Editing a nanobody against the FtsN SPOR domain

The target was the SPOR domain of cell division protein FtsN from Caulobacter vibrioides: AVSTGPASVQIGALSSPALADKAWAEAVRLAPGLAAGKGKKVETVDKNGTTLYRTSVTGFATREAAKAFCEAIAASGKSCFVK

The starting nanobody, numbered sequentially along its chain, was: EVQLVESGGGLVQAGGSLRLFCAASGFTIDDDVIAWLRQAPGKRREWVADIYIASVAHYADSVKDRFTISRDNAKNTVSLQMNSLKPEDTAIYFCARVKEPPLDGEEYDDDDYDYWGQGTQVTVSS

The two are predicted to dock like this:
């Protein structure tokens, strides 16, 4: 089941849906215990004629839980923005 | 009320160093992304550096290896250490809180930030 909660983390804006899926999978693999049951959100964003796929891990119960996920993946150099 | 206040600007000789500070109130910076941007006379405002949660930092190519962004959570501040300054670094420097992370490969967009400081002047003489 997919966790539901108000907090999410943005992990990147990728140039294709396939790359967005890979980025999400990599992020959850880096912190699998914290990512268990978490969801994926991919949004299209158009800027200056370029379509990007803003990718997030969703379903964190609190901002503190989202922050803990970001801290865990930062050790691998992954940027992470808590929403 | 959310506020950001820059300080530390001034006049410095080329090759010199300055350290800028951005003091935050009304929110805790360790949860947010803070960026430094600059605007030189007659130019568009450009992104300089940002710092994400757990101190993951990124830099514009023009300042990489010369500038270092860091945060001090105890003082709720972000700083920008600027070394080996050049006359082209002359600008008003702003700190801002990121509302929408800038997309890879995109130019600066004011809508990516929700709060701005008033700016601090840095002037590098030759």
């Amino acid at each position: 089941a997919v966790s539901t909660g108000p907090a999410s983390v943005q992990i990147g804006a990728l140039s294709s849906p396939a790359l967005a899926d890979k980025a999400w999978a990599e992020a959850v693999r880096l912190a699998p215990g914290l990512a268990a049951g978490k969801g994926k959100k991919v949004e299209t964003v158009d800027k200056n004629g370029t379509t990007l796929y803003r990718t997030s891990v969703t379903g964190f119960a609190t901002r503190e839980a989202a922050k803990a996920f970001c801290e865990a993946i930062a050790a691998s150099g992954k940027s992470c923005f808590v929403k | 009320e959310v506020q950001l206040v820059e300080s530390g600007g001034g006049l410095v000789q080329a090759g010199g160093s300055l350290r800028l500070f951005c003091a935050a109130s009304g929110f805790t910076i360790d949860d947010d992304v803070i960026a430094w941007l600059r605007q030189a006379p007659g130019k568009r405002r450009e992104w300089v550096a940002d710092i994400y949660i757990a101190s993951v930092a990124h830099y514009a190519d023009s300042v990489k290896d010369r500038f270092t962004i860091s945060r001090d959570n105890a003082k709720n501040t972000v700083s920008l250490q600027m070394n080996s300054l050049k006359p082209e670094d002359t600008a008003i420097y702003f700190c801002a809180r990121v509302k929408e992370p800038p997309l890879d490969g995109e130019e600066y967009d004011d809508d990516d930030y929700d709060y701005w400081g008033q700016g601090t002047q840095v002037t590098v003489s030759s």

Every structure and binding outcome here was computed, and none was measured.

The first design changed A to Y at position 54, in the binder's CDR2, and the edit was a large improvement for predicted binding. Alanine had rested against E71 on a target helix. Tyrosine kept that contact, reached the target's C70 and hydrogen-bonded to the backbone of its K67, so the ring probably covered surface that a methyl group could not. In CDR1, D30 lost its salt bridge to target K67, while D31 gained one to target R63. This design became the parent.

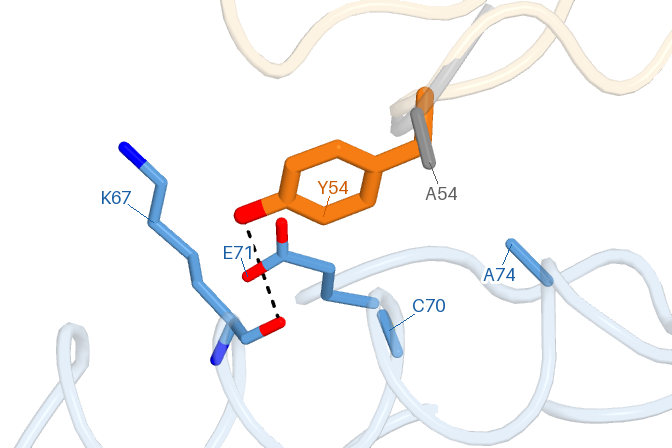
A to Y at position 54, with the old side chain gray, the new one orange and target K67, C70, E71 and A74 blue. Each close-up shows one of several predicted models, with close polar atoms joined by dashes; the text follows the consensus of the predictions, so the two can differ.

Bearing two CDR3 edits, L to F at position 103 and D to Y at position 109, the binder was predicted to bind slightly more strongly. Leucine had lain against target L52, whereas phenylalanine only grazed target A13. Tyrosine gave up aspartate's salt bridge to target K47 but leaned on that lysine and the neighbouring N48, and the binder's D111 picked up a bridge to the lysine. Neither edit could be credited alone, and both were carried forward.

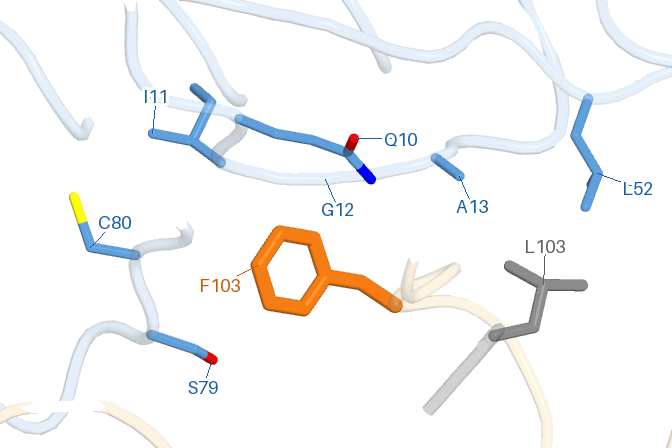
L to F at position 103, with target residues including Q10, A13 and L52.

The next edit was P to D at position 102 in CDR3, and the modelled hold on the target became much tighter. Proline had made no lasting contact. Aspartate engaged the target's strands through a hydrogen bond to Q10, contact with V45, a backbone hydrogen bond to K47 and a salt bridge with R54. The gain could have come from the new side chain, from freeing the backbone of proline's ring, or both. The binder's D104 also settled against target L52, while its D111 lost the bridge to target K47. This became the parent.

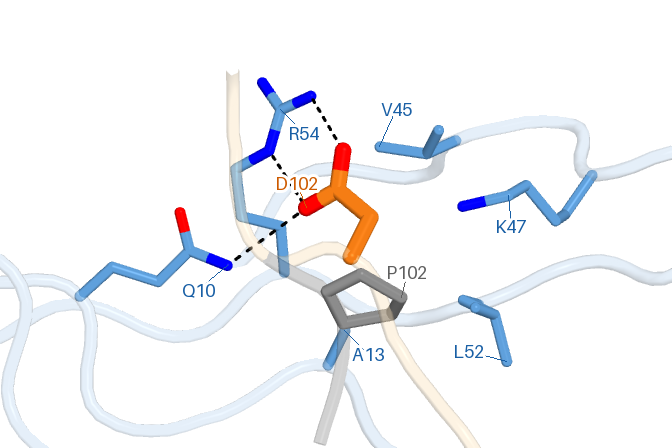
P to D at position 102, with target Q10, V45, K47 and R54.

Changing H to T at position 58 in CDR2 impaired predicted binding. Histidine had hydrogen-bonded to S79 in a target loop, and threonine, probably too short to do the same, only brushed it. The binder's P101 and D102 also lost their hydrogen bonds to target Q10. The parent was kept.

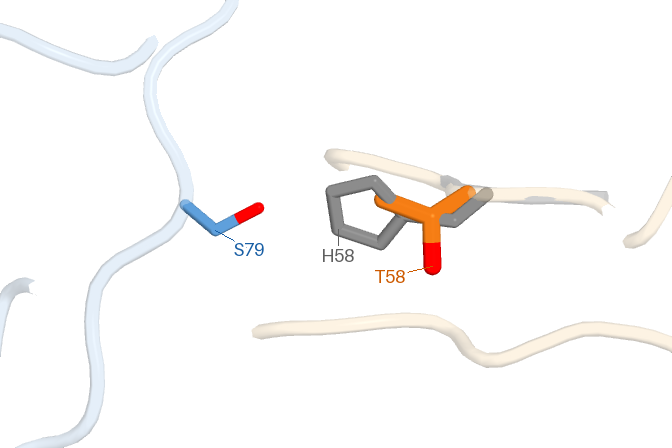
H to T at position 58, beside target S79.

Introduced into the parent, D to L at position 102 was neutral for computed binding. Leucine gave up aspartate's polar bonds and lay against target K47 and L52, while the binder's E100 found target Q10 and K83. Nonpolar contact and a rearranged neighbour seemed to compensate, so a charge at 102 was apparently dispensable. Aspartate stayed in the parent.

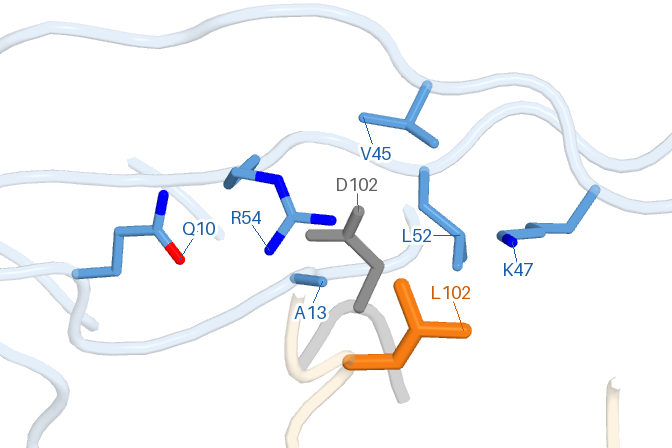
D to L at position 102, with target Q10, K47, L52 and R54.

With Y to G at position 54 and D to N at position 104, the binder was predicted to bind far less strongly. Glycine lost tyrosine's grip on the helix and hardly reached target A74. In CDR3, asparagine only skimmed target A13 and L52, where aspartate had sat against the leucine. This design alone could not apportion the damage, and neither edit was kept.

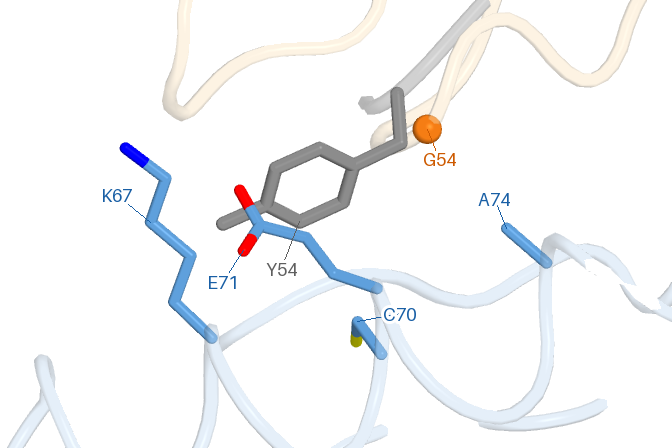
Y to G at position 54, with target K67, C70, E71 and A74.

Another edit was P to Q at position 101 in CDR3, and the modelled hold became much looser. Glutamine retained the backbone hydrogen bond to target Q10 and the contact with target F81, but no longer nestled against Q10. Next door, the binder's D102 lost its hydrogen bonds to target Q10 and K47. Proline's rigidity may have held this stretch of loop in position, and it was retained.

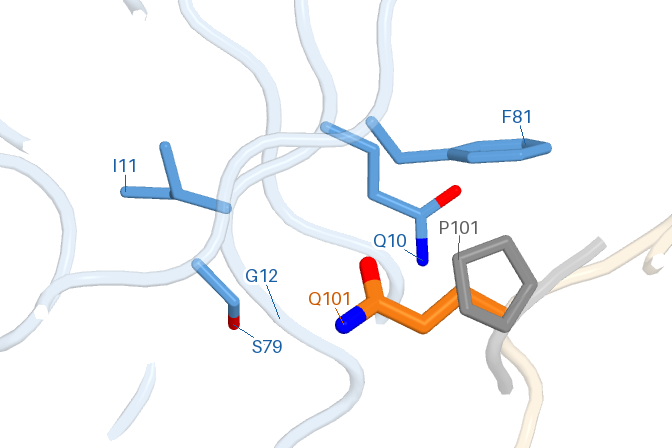
P to Q at position 101, with target residues including Q10 and F81.

Changing Y to H at position 52 in CDR2 greatly impaired predicted binding. Both rings lay against target S79, so the local contact did not explain the drop. Farther away, the binder's V56 slid from target K78 to G77, and its D102 lost hydrogen bonds to target Q10 and K47. Tyrosine, which stayed, perhaps helped seat the wider interface.

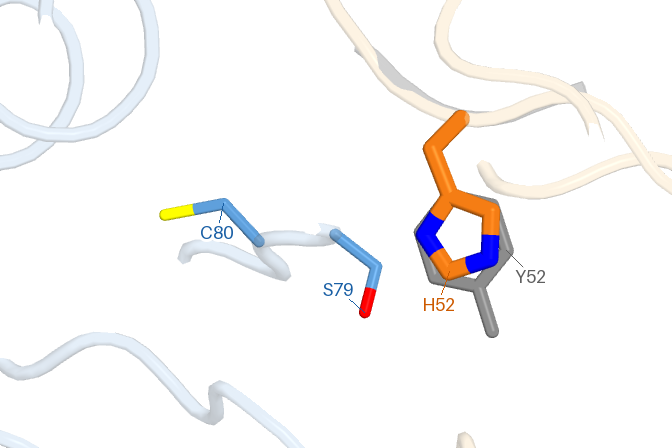
Y to H at position 52, beside target S79 and C80.

Introduced together into CDR3, E to D at position 100 and Y to S at position 109 were a setback for computed binding. The shorter acid still touched target R54 but moved its salt bridge to target K83. Serine scarcely reached target K47 and N48, where tyrosine had rested, and the binder's V33 came away from target F81. This pair alone could not assign the loss to either edit, and both were dropped.

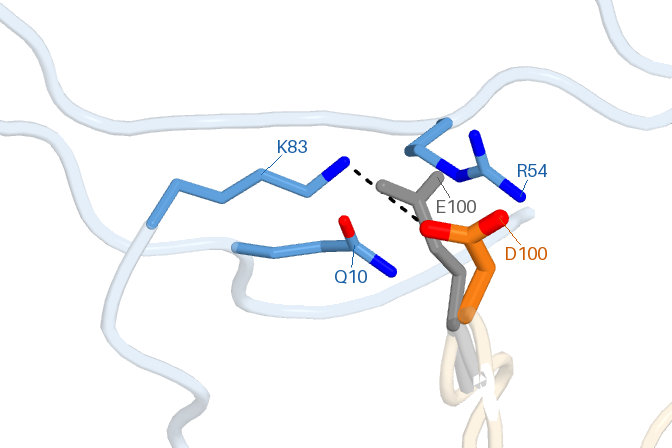
E to D at position 100, with target Q10, R54 and K83.

Bearing Y to G at position 54 alone, the binder was predicted to bind far less strongly, and its pose shifted. The hydrogen bond to target K67 and the contacts with target C70 and E71 disappeared. The binder's D31 lost its bridge to target R63, and its D30 regained target K67 but came near the like charge of E71. Replacing the tyrosine was thus enough for a large loss without any edit at 104, and the parent stood.

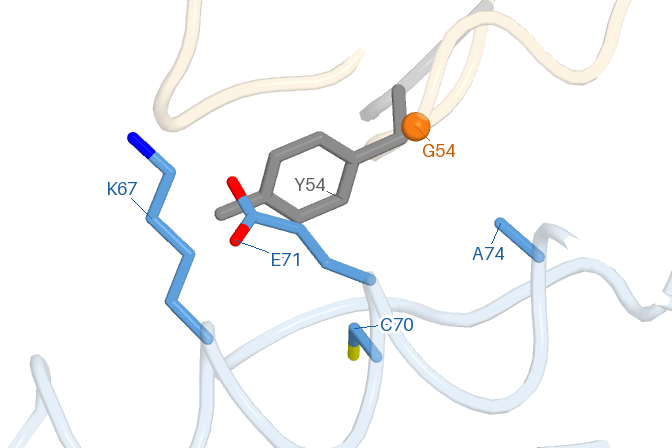
Y to G at position 54, against target helix residues K67, C70, E71 and A74.

The following edit was K to Y at position 99 in CDR3, and the modelled hold became looser. Either side chain only grazed target F81, so direct contacts offered no explanation. The binder's P101 and D102 lost their hydrogen bonds to target Q10 as its F103 moved against that residue, suggesting an indirect effect on loop shape. Lysine was kept.

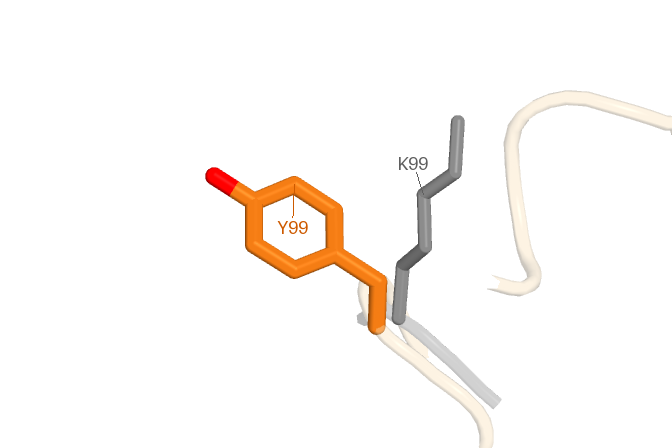
K to Y at position 99, with no target residue near enough to be drawn.

Changing H to L at position 58 impaired predicted binding. Leucine's side chain could not replace the hydrogen bond to target S79 and found no stable contact of its own. Together with the threonine result, this suggested that the site needed both polarity and reach. Histidine remained.

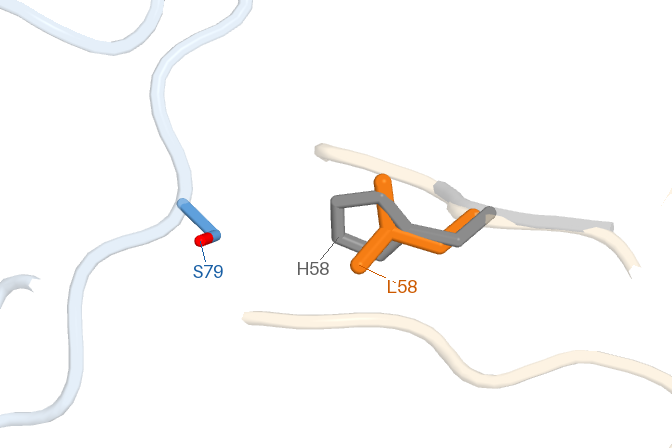
H to L at position 58, beside target S79.

Introduced into the parent, D to Y at position 102 was a setback for computed binding. Tyrosine lay against target V45 and K47 and made a main-chain hydrogen bond with target A13, but lost aspartate's bonds to target Q10, K47 and R54. Because leucine had shed those bonds without penalty, the ring's bulk was the likelier problem. The edit was not kept.

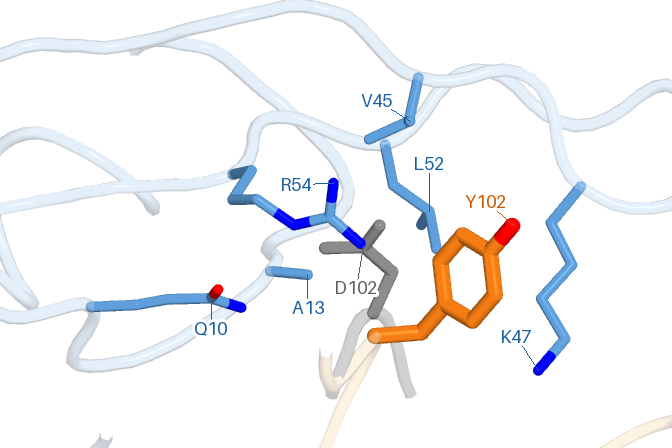
D to Y at position 102, with target A13, V45, K47 and R54.

With Y to D at position 109, restoring the starting residue, the binder was predicted to bind about as strongly as the parent. Aspartate traded contact with target N48 for a salt bridge to target K47, apparently an even exchange. This hinted that the earlier slight gain owed more to the binder's F103, though that edit was never tested alone. Tyrosine stayed.

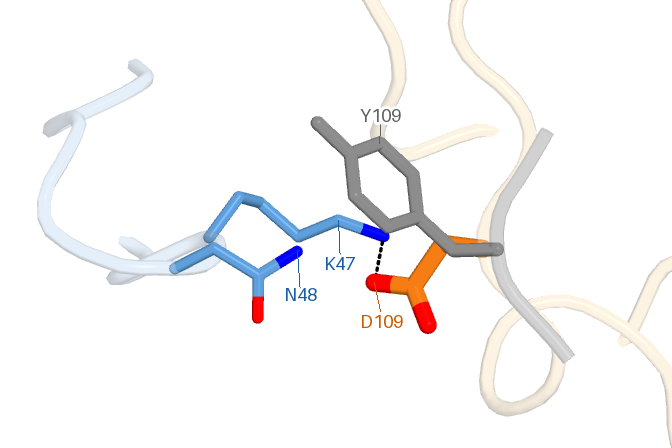
Y to D at position 109, beside target K47 and N48.

The next design combined Y to G at position 54 with D to L at position 102, and the modelled hold was looser. Glycine again surrendered tyrosine's helix contacts, while leucine replaced aspartate's polar network with contact against target K47. The single edits pointed to glycine as the cause, although the contacts did not explain why the loss was milder than with glycine alone. The parent was unchanged.

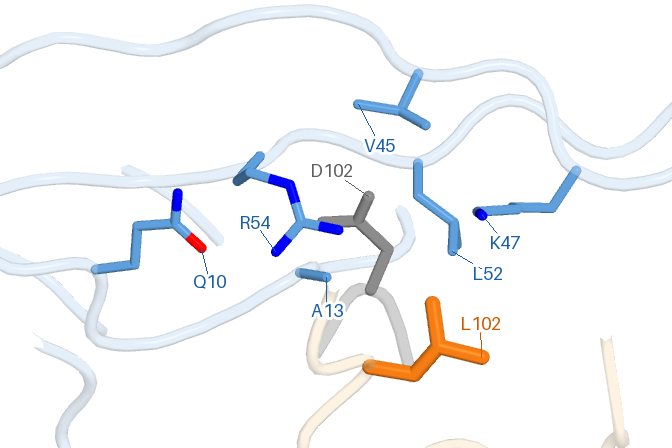
D to L at position 102, among target Q10, V45, K47 and R54.

Changing Y to S at position 109 alone made no appreciable difference to predicted binding. Serine largely withdrew from target K47 and N48, and the binder's E100 gained a salt bridge to target K83. Position 109 therefore looked tolerant, making the shortened acid at 100 the likelier cause of the earlier paired setback. Serine was not adopted.

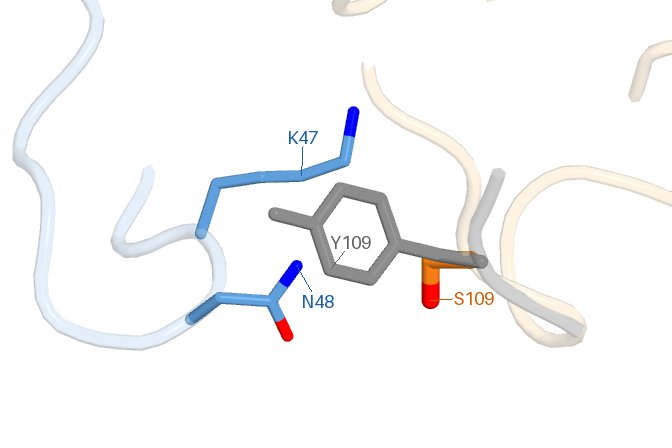
Y to S at position 109, beside target K47 and N48.

Introduced into the parent, D to W at position 104 was a setback for computed binding. Tryptophan extended aspartate's contact with target L52 to K47 and T50. However, the binder's V33 left target F81, its P101 no longer rested on target Q10, and its D102 lost the backbone bond to target K47. The large ring may have won its surface by displacing the loop, and aspartate was kept.

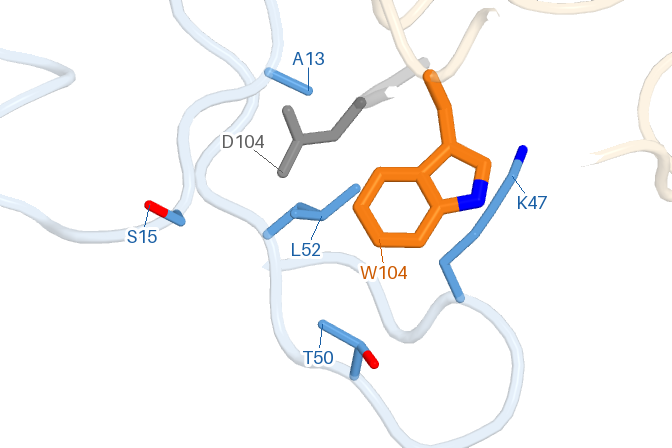
D to W at position 104, with target K47, T50 and L52.

Bearing I to Q at position 53 in CDR2, the binder was predicted to bind far less strongly. Isoleucine had sat against target K67, C70 and C80, between helix and loop. Glutamine turned instead to target V82, touching it and hydrogen-bonding to its backbone. That bond apparently could not repay the loss of a branched hydrocarbon on a largely nonpolar patch, and the edit was dropped.

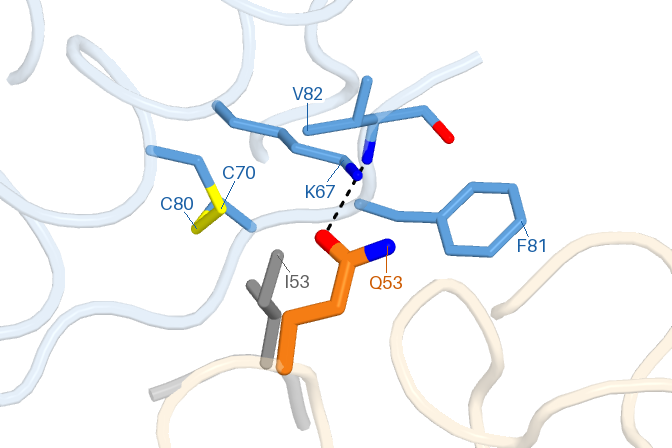
I to Q at position 53, with target K67, C70, C80 and V82.

The best design overall was the third, carrying A to Y at position 54, P to D at position 102, L to F at position 103 and D to Y at position 109. Its predicted binding was far better than that of the starting nanobody, and its interface was modelled with confidence.

Its sequence was: EVQLVESGGGLVQAGGSLRLFCAASGFTIDDDVIAWLRQAPGKRREWVADIYIYSVAHYADSVKDRFTISRDNAKNTVSLQMNSLKPEDTAIYFCARVKEPDFDGEEYYDDDYDYWGQGTQVTVSS

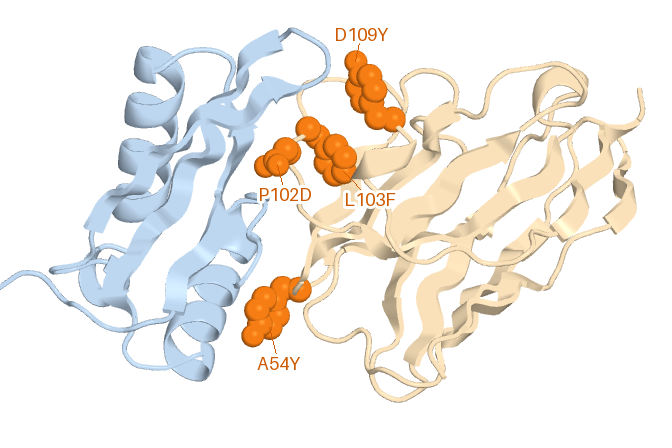
The whole final complex, with the target pale blue, the binder pale orange and side chains that differ from the start as orange spheres.

Against this target, the predictions favored a CDR2 fitted closely to the helix and the loop around the target's S79. That meant tyrosine at binder position 54 to cover the helix and bond to its backbone, hydrophobic isoleucine at 53, tyrosine over histidine at 52, and a hydrogen-bonding histidine at 58. Tiny residues at 54, glutamine at 53 and histidine at 52 were especially costly.

On the target's strands, the predictions favored a CDR3 with proline at 101 and a medium-sized residue at 102, where aspartate and leucine served about equally and proline and tyrosine did worse. They also favored keeping the binder's K99 and, less certainly, E100 and F103, while position 109 accepted tyrosine, aspartate or serine. The edits to avoid in this loop were glutamine at 101 and bulky aromatics at 99, 102 or 104, which weakened predicted binding even where they brought new contacts.